# Changing a nanobody against a P-II family nitrogen regulator

Target, a P-II family nitrogen regulator: MKKLEAILRTEKMPVVKEKLRQMGIGGMTISNVSGWSKQRELHLQWRGQPVAYDLLPRIKFEIAVPDSMTDSVIQAIIEAARTGEHGDGIIFISNIEQSVNIATLDKGDKSFT

Starting nanobody binder (numbered sequentially, not by an antibody scheme): EVQLLESGGGLVQPGGSLRLSCAASGFIVKDNAQSWVRQAPGKGPEWVSAIYGGGNFIDYADSVKGRFTISRDNSKNTLYLQMNSLRAEDTAVYYCAKLEYDDYDFKFYRGQGTLVTVSS

The two are predicted to dock like this:
Amino acid sequence: MKKLEAILRTEKMPVVKEKLRQMGIGGMTISNVSGWSKQRELHLQWRGQPVAYDLLPRIKFEIAVPDSMTDSVIQAIIEAARTGEHGDGIIFISNIEQSVNIATLDKGDKSFT
Amino acid sequence: EVQLLESGGGLVQPGGSLRLSCAASGFIVKDNAQSWVRQAPGKGPEWVSAIYGGGNFIDYADSVKGRFTISRDNSKNTLYLQMNSLRAEDTAVYYCAKLEYDDYDFKFYRGQGTLVTVSS
């Protein structure tokens, strides 16, 4: 079992959401977040003073996937969200030791499929 | 090792058709996600089409829906892209692509590409 946390450009939310839904992902949590990265190209200056490091609006997807689907889902997210420019985002990939569906008490892959 | 070899590109007139092939080795096409990506001169890469989840889900970019068809021949371990009603804006180098992930490493594979030129 893998947890995928994808932090993406806000405008990519509809296309990524629809692709994941069509792939049969059992559920996803989507949140509006603010992100910062170490910027190399953009220091805004106003009145001759540097403005360092703005937070940018981003969209975060949290999904659980079976190991058998991990490659396909990572590839689908990248292909839907990638522009090739800085700021496309990041996917955090982690192992899930155990998951439990609160309603059914199902464990493991069954808890979210 | 995973290798991907694109072929079938060429010069075609607008409204024409081509079929691209992607011969795969080092993995079983039947069970893997694969995609077509294209890159026009001076532009960034553009996703075109994919088969995900062992062929259970097929998707297309809006710009090619109804004109392009992705398919596989599992006996030849080969992915195809049938391109119909070609337009000048379809001119690009076409790549097939596959992502492979294990516990803490991933590799993004693509071949050398095949050039499609749509010109009158």

All structures and outcomes here were predicted computationally, and none was tested by experiment.

## 1. Ala33Asp + Gly53Arg + Phe57His

In the starting binder, which served as the first reference, Ala33 in CDR1 rested against target Ser72. In CDR2, Gly53 made a backbone hydrogen bond to that serine, and Phe57 lay against target Gln22 and Met23.

The variant was a poorer predicted binder and was dropped. It could not be placed reliably on the target. Added charge or bulk may have disturbed a close fit, but no single change could be blamed.

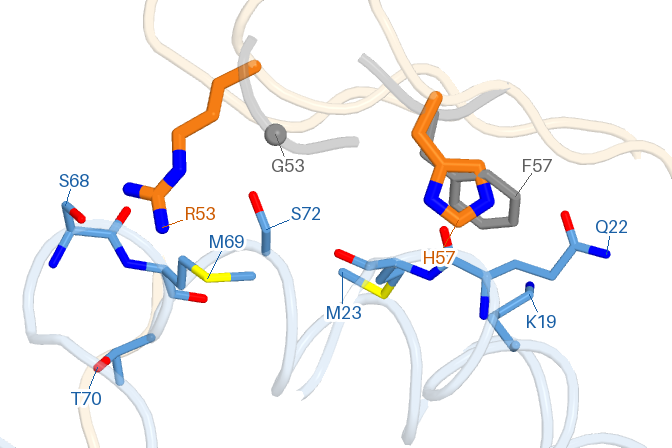
Phe57His and Gly53Arg are overlaid on the reference pose near target Gln22, Met23 and Ser72, with old side chains gray, new ones orange and target residues blue. Here and below, any dashes link polar atoms that lie close in one sampled model; the description keeps to bonds found in a majority of the models.

## 2. Tyr52Phe + Glu100Asn

Binder Tyr52 in CDR2 hydrogen-bonded to target Lys19 and Glu79 and pressed against Lys19, Met23, Gln75 and Ala76. Glu100 in CDR3 only grazed target Asp71.

Together the changes gave a poorer predicted binder with an uncertain pose, so the reference stood. Phenylalanine lacks tyrosine's hydrogen-bonding hydroxyl, a plausible cause, although Glu100Asn may have contributed.

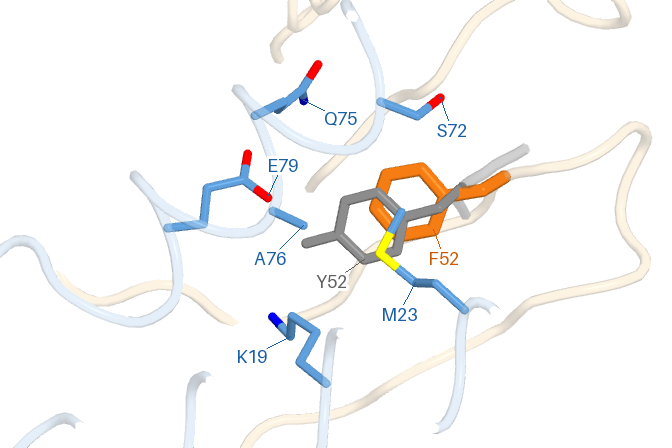
Tyr52Phe is superimposed on the reference pose beside target Lys19, Met23 and Glu79.

## 3. Asp59Trp

Asp59 in CDR2 sat against target Lys19 and formed a salt bridge with it.

A poorer predicted binder resulted, and the aspartate stayed. No dependable pose emerged, but tryptophan is large and neutral, so losing the charge pair was a likely cost.

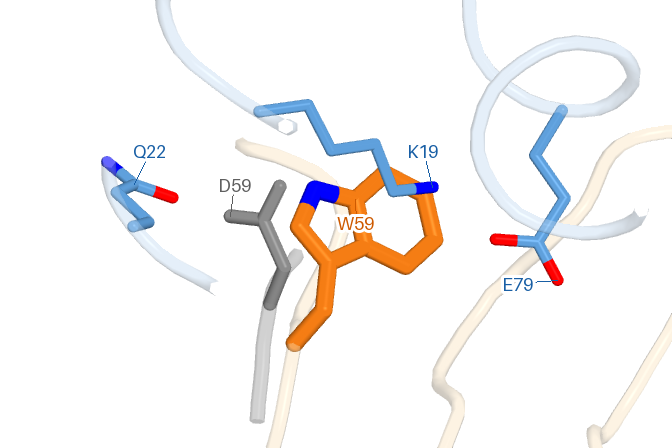
Asp59Trp appears with target Lys19, Gln22 and Glu79.

## 4. Ala50Asn + Glu100His + Asp103Trp

Ala50 in CDR2 brushed target Glu79. In CDR3, Glu100 lightly touched target Asp71, while Asp103 had no lasting partner on the target.

This combination was set aside as a poorer predicted binder. Its placement was unresolved, and the marginal contacts of the old residues did not explain the result.

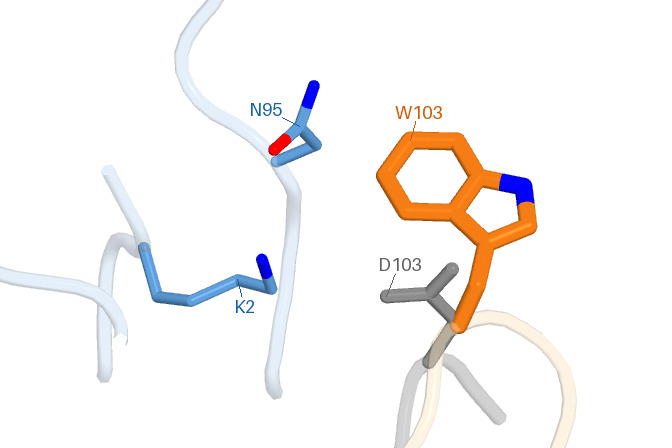
Asp103Trp is shown with target Lys2 and Asn95.

## 5. Tyr101Arg

Tyr101 in CDR3 made a backbone hydrogen bond to target Asp71 and leaned on target Ile74, in a helix, and Ile93, in a strand.

Arginine made the nanobody a poorer predicted binder and was not kept. Its contacts could not be assigned, but a flexible, charged side chain probably suited the hydrophobic isoleucines less than an aromatic ring did.

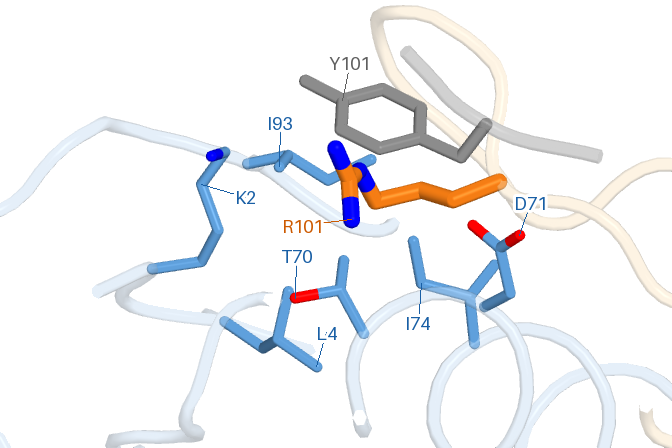
Tyr101Arg is laid onto the reference pose near target Asp71, Ile74 and Ile93.

## 6. Tyr52Arg

Binder Tyr52 spanned two target helices, hydrogen-bonding to Lys19 on one and Glu79 on the other.

The variant, a poorer predicted binder, was discarded. It had no trustworthy pose. Arginine could in principle pair with target Glu79, but it may have been repelled by Lys19 and failed to replace the ring's snug fit.

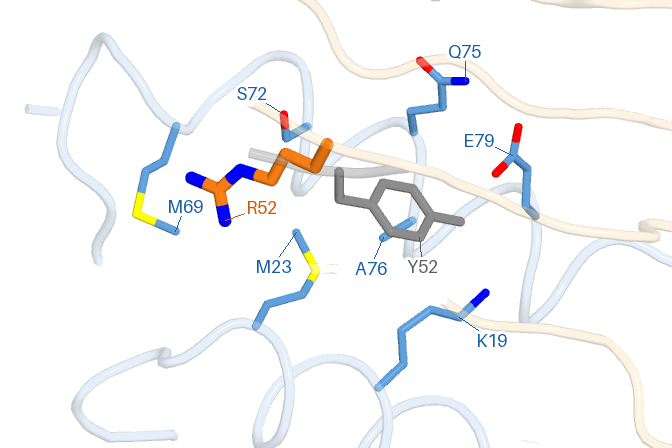
Tyr52Arg is overlaid on the reference pose among target Lys19, Met23, Gln75 and Glu79.

## 7. Leu99Gln

Leu99 in CDR3 nestled against target Ile74 and Gln75, with a backbone hydrogen bond to the latter.

With glutamine, the design was a poorer predicted binder, leaving the reference unchanged. The pose was uncertain. Because the two side chains are similar in size, lost hydrophobic character seemed the likelier cause.

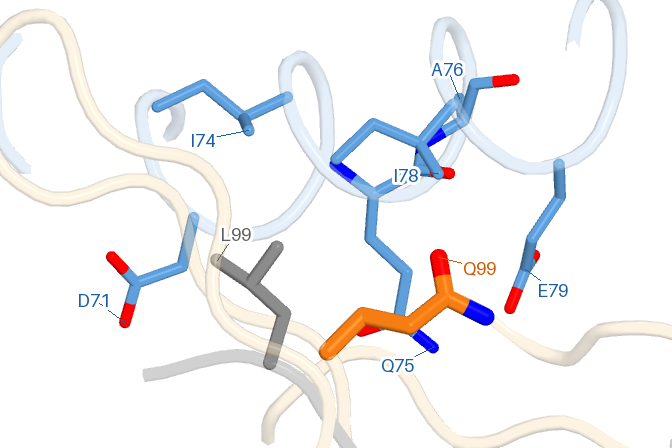
Leu99Gln is superimposed on the reference pose beside target Ile74 and Gln75.

## 8. Ala50Tyr

Binder Ala50 made only glancing contact with target Glu79.

Tyrosine gave a poorer predicted binder and was not adopted. No clear binding geometry emerged. Target Glu79 already hydrogen-bonded to binder Ser35, Trp47 and Tyr52 in the reference, and a large ring may have crowded that network.

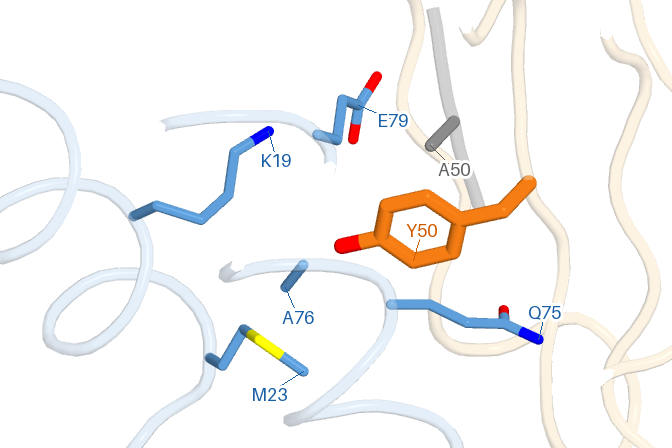
Ala50Tyr is drawn with target Lys19, Gln75 and Glu79.

## 9. Asn32Ser + Gln34Val

In CDR1, Asn32 had no persistent target contact, and Gln34 just reached target Gln75.

The pair produced a better predicted binder, which became the reference. Ser32 and Val34 touched the target no more than their predecessors had, but binder Ala33 now rested on target Gln75, and binder Tyr52 settled against target Glu79. One or both changes may have helped indirectly by repositioning neighbors.

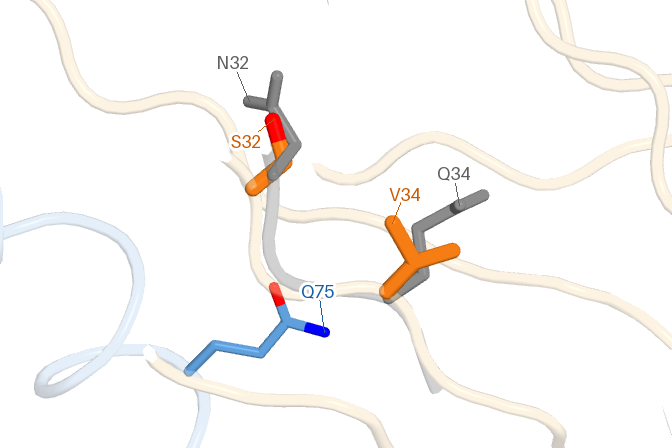
Gln34Val and Asn32Ser appear with target Gln75.

## 10. Ala50His + Leu99Arg

Binder Ala50 skimmed target Glu79, while binder Leu99 lay against target Ile74 and Gln75 and made its backbone hydrogen bond to Gln75.

This was a far poorer predicted binder, and neither change was retained. It could not be positioned with confidence. Crowding at position 50 and lost hydrophobicity at 99 would both fit earlier variants, though their effects could not be separated.

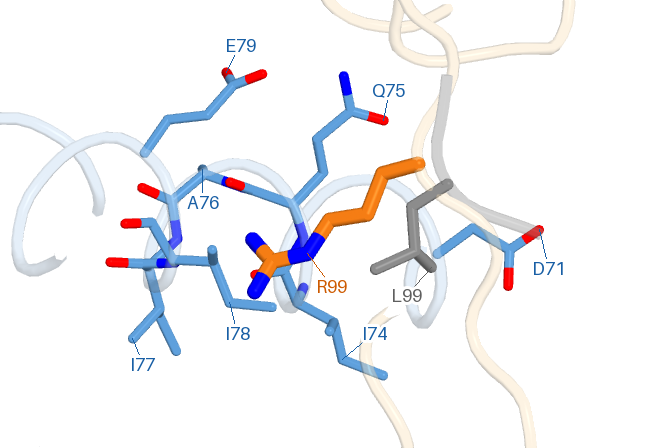
Leu99Arg is laid onto the reference pose near target Asp71, Ile74 and Gln75.

## 11. Phe106Leu

Phe106 in CDR3 made no consistent contact with the target.

Leucine yielded a better predicted binder and was carried forward. It formed no steady contact either, so the interface did not explain the gain. An effect on the loop's shape was possible.

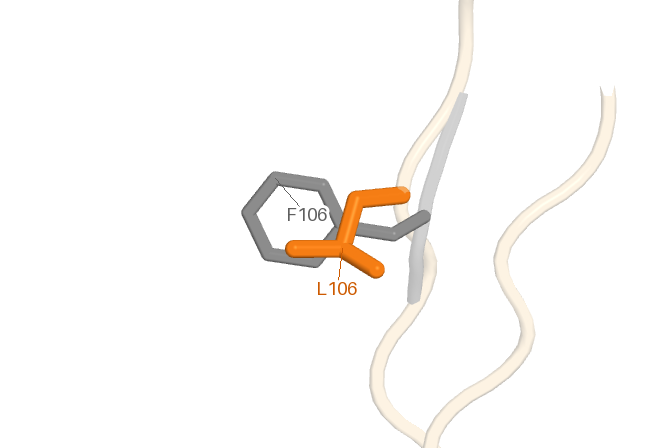
Phe106Leu is shown with no target residue close enough to draw.

## 12. Gly53Leu

Binder Gly53 met target Ser72 through a backbone hydrogen bond.

The outcome was a far poorer predicted binder, and the reference held. There was no reliable pose to interpret. In this sequence background, the loop may have struggled with added bulk or reduced flexibility.

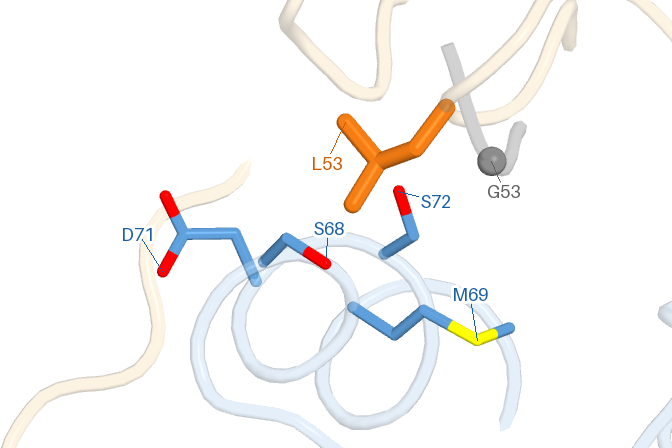
Gly53Leu is overlaid on the reference pose beside target Met69 and Ser72.

## 13. Lys98Thr

Lys98, at the base of CDR3, only brushed target Asp71 and Gln75.

Threonine left a far poorer predicted binder and was rejected. Its pose was unresolved, and such faint contacts did not account for so large a loss. The lysine may have supported CDR3 or offered a favorable charge near target Asp71.

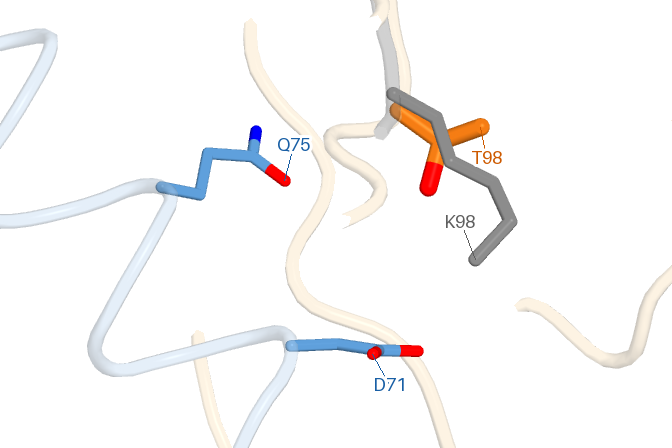
Lys98Thr is superimposed on the reference pose near target Asp71 and Gln75.

## 14. Gly53Leu + Leu99Ile + Glu100Ser

Binder Gly53 and Leu99 made backbone hydrogen bonds to target Ser72 and Gln75, respectively. Leu99 also lay against target Asp71, Ile74 and Gln75, and binder Glu100 grazed Asp71.

The variant was a better predicted binder and took over as the reference. Both backbone bonds survived, and Leu53 gained a hydrophobic partner in target Met69. Ile99 kept close contact only with target Gln75, while binder Leu106 now covered target Ile74.

Gly53Leu alone had been strongly unfavorable, so its effect depended on context. Perhaps one or both CDR3 changes shifted the binder enough to accommodate it.

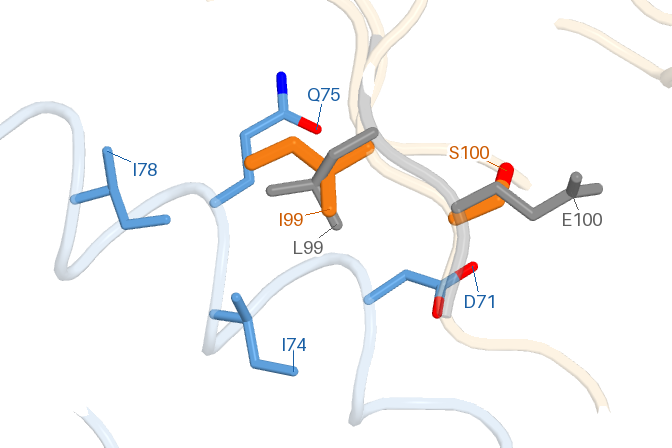
Leu99Ile and Glu100Ser are drawn with target Asp71, Ile74 and Gln75.

## 15. Gly55Asn

Gly55 in CDR2 had only slight contact with target Met23.

A better predicted binder emerged, and asparagine joined the reference. Asn55 hydrogen-bonded to the backbone of target Gln22 and rested against Met23. Its short polar side chain probably helped anchor the loop at the end of that helix, where backbone carbonyls often lack partners.

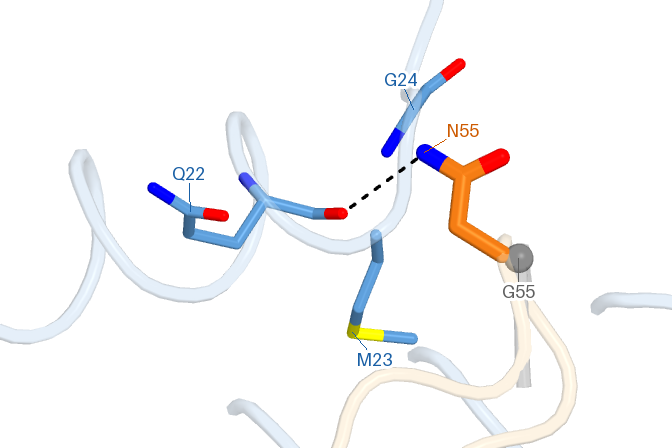
Gly55Asn appears beside target Gln22, Met23 and Gly24.

## 16. Gly54Ala

Gly54 in CDR2 lightly touched target Gln22, Met23, Met69 and Ser72.

Adding a methyl group made a poorer predicted binder, so glycine remained. Ala54 had no stable target contact, and binder Asn55 lost both its hydrogen bond to target Gln22 and its contact with Met23. Glycine likely allowed a loop conformation that held Asn55 in place.

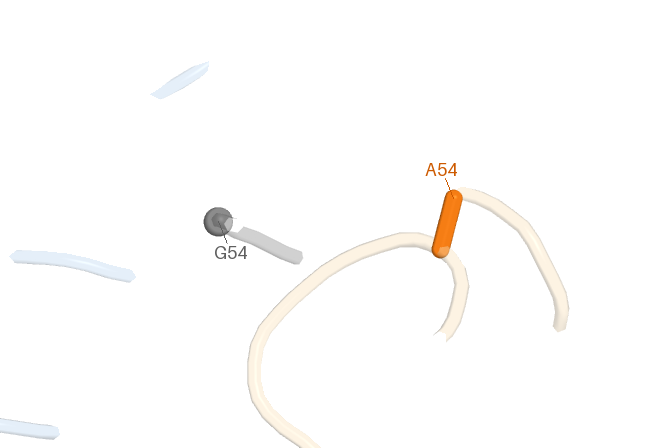
Gly54Ala is shown with the old binder laid onto the new pose and no target residue near enough to draw.

## What the predictions favored

The best design carried Asn32Ser + Gln34Val + Gly53Leu + Gly55Asn + Leu99Ile + Glu100Ser + Phe106Leu. It was a far better predicted binder than the start, with a confidently modelled interface.

Final sequence: EVQLLESGGGLVQPGGSLRLSCAASGFIVKDSAVSWVRQAPGKGPEWVSAIYLGNNFIDYADSVKGRFTISRDNSKNTLYLQMNSLRAEDTAVYYCAKISYDDYDLKFYRGQGTLVTVSS

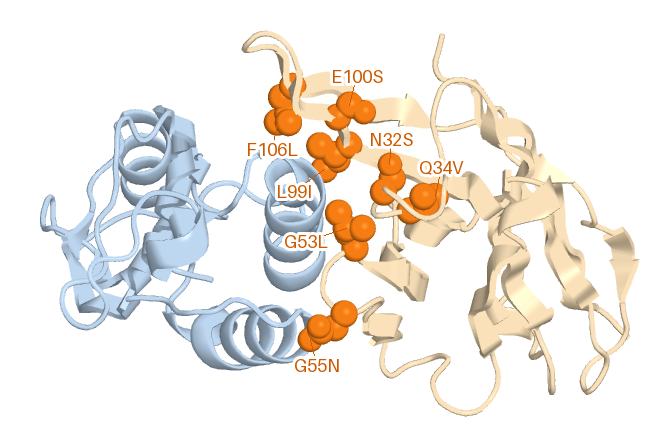
The final complex shows the target in pale blue and the binder in pale orange, with side chains that differ from the start as orange spheres.

The predictions favored hydrogen-bonding partners along the target helix bearing Gln75 and Glu79, supplied by binder Ser35, Trp47 and Tyr52. On the neighboring helix, they favored acidic Asp59 opposite target Lys19, with aromatic Phe57 and polar Asn55 beside target Gln22 and Met23.

Hydrophobic binder side chains completed the fit: Leu53 on target Met69, Ile99 on Gln75 and Leu106 on Ile74. Leu53 was favored only alongside the changes at 99 and 100. Binder tyrosines reached the target's strands, Tyr101 lying against Lys2 and Ile93 and Tyr104 hydrogen-bonding to Asn95.

Within the binder, the predictions disfavored arginine at 52 or 101, tryptophan at 59, polar residues at 99, added bulk at 50 or 54, and threonine in place of Lys98. Residues with little direct contact mattered too, probably because they shaped the loops that met the target.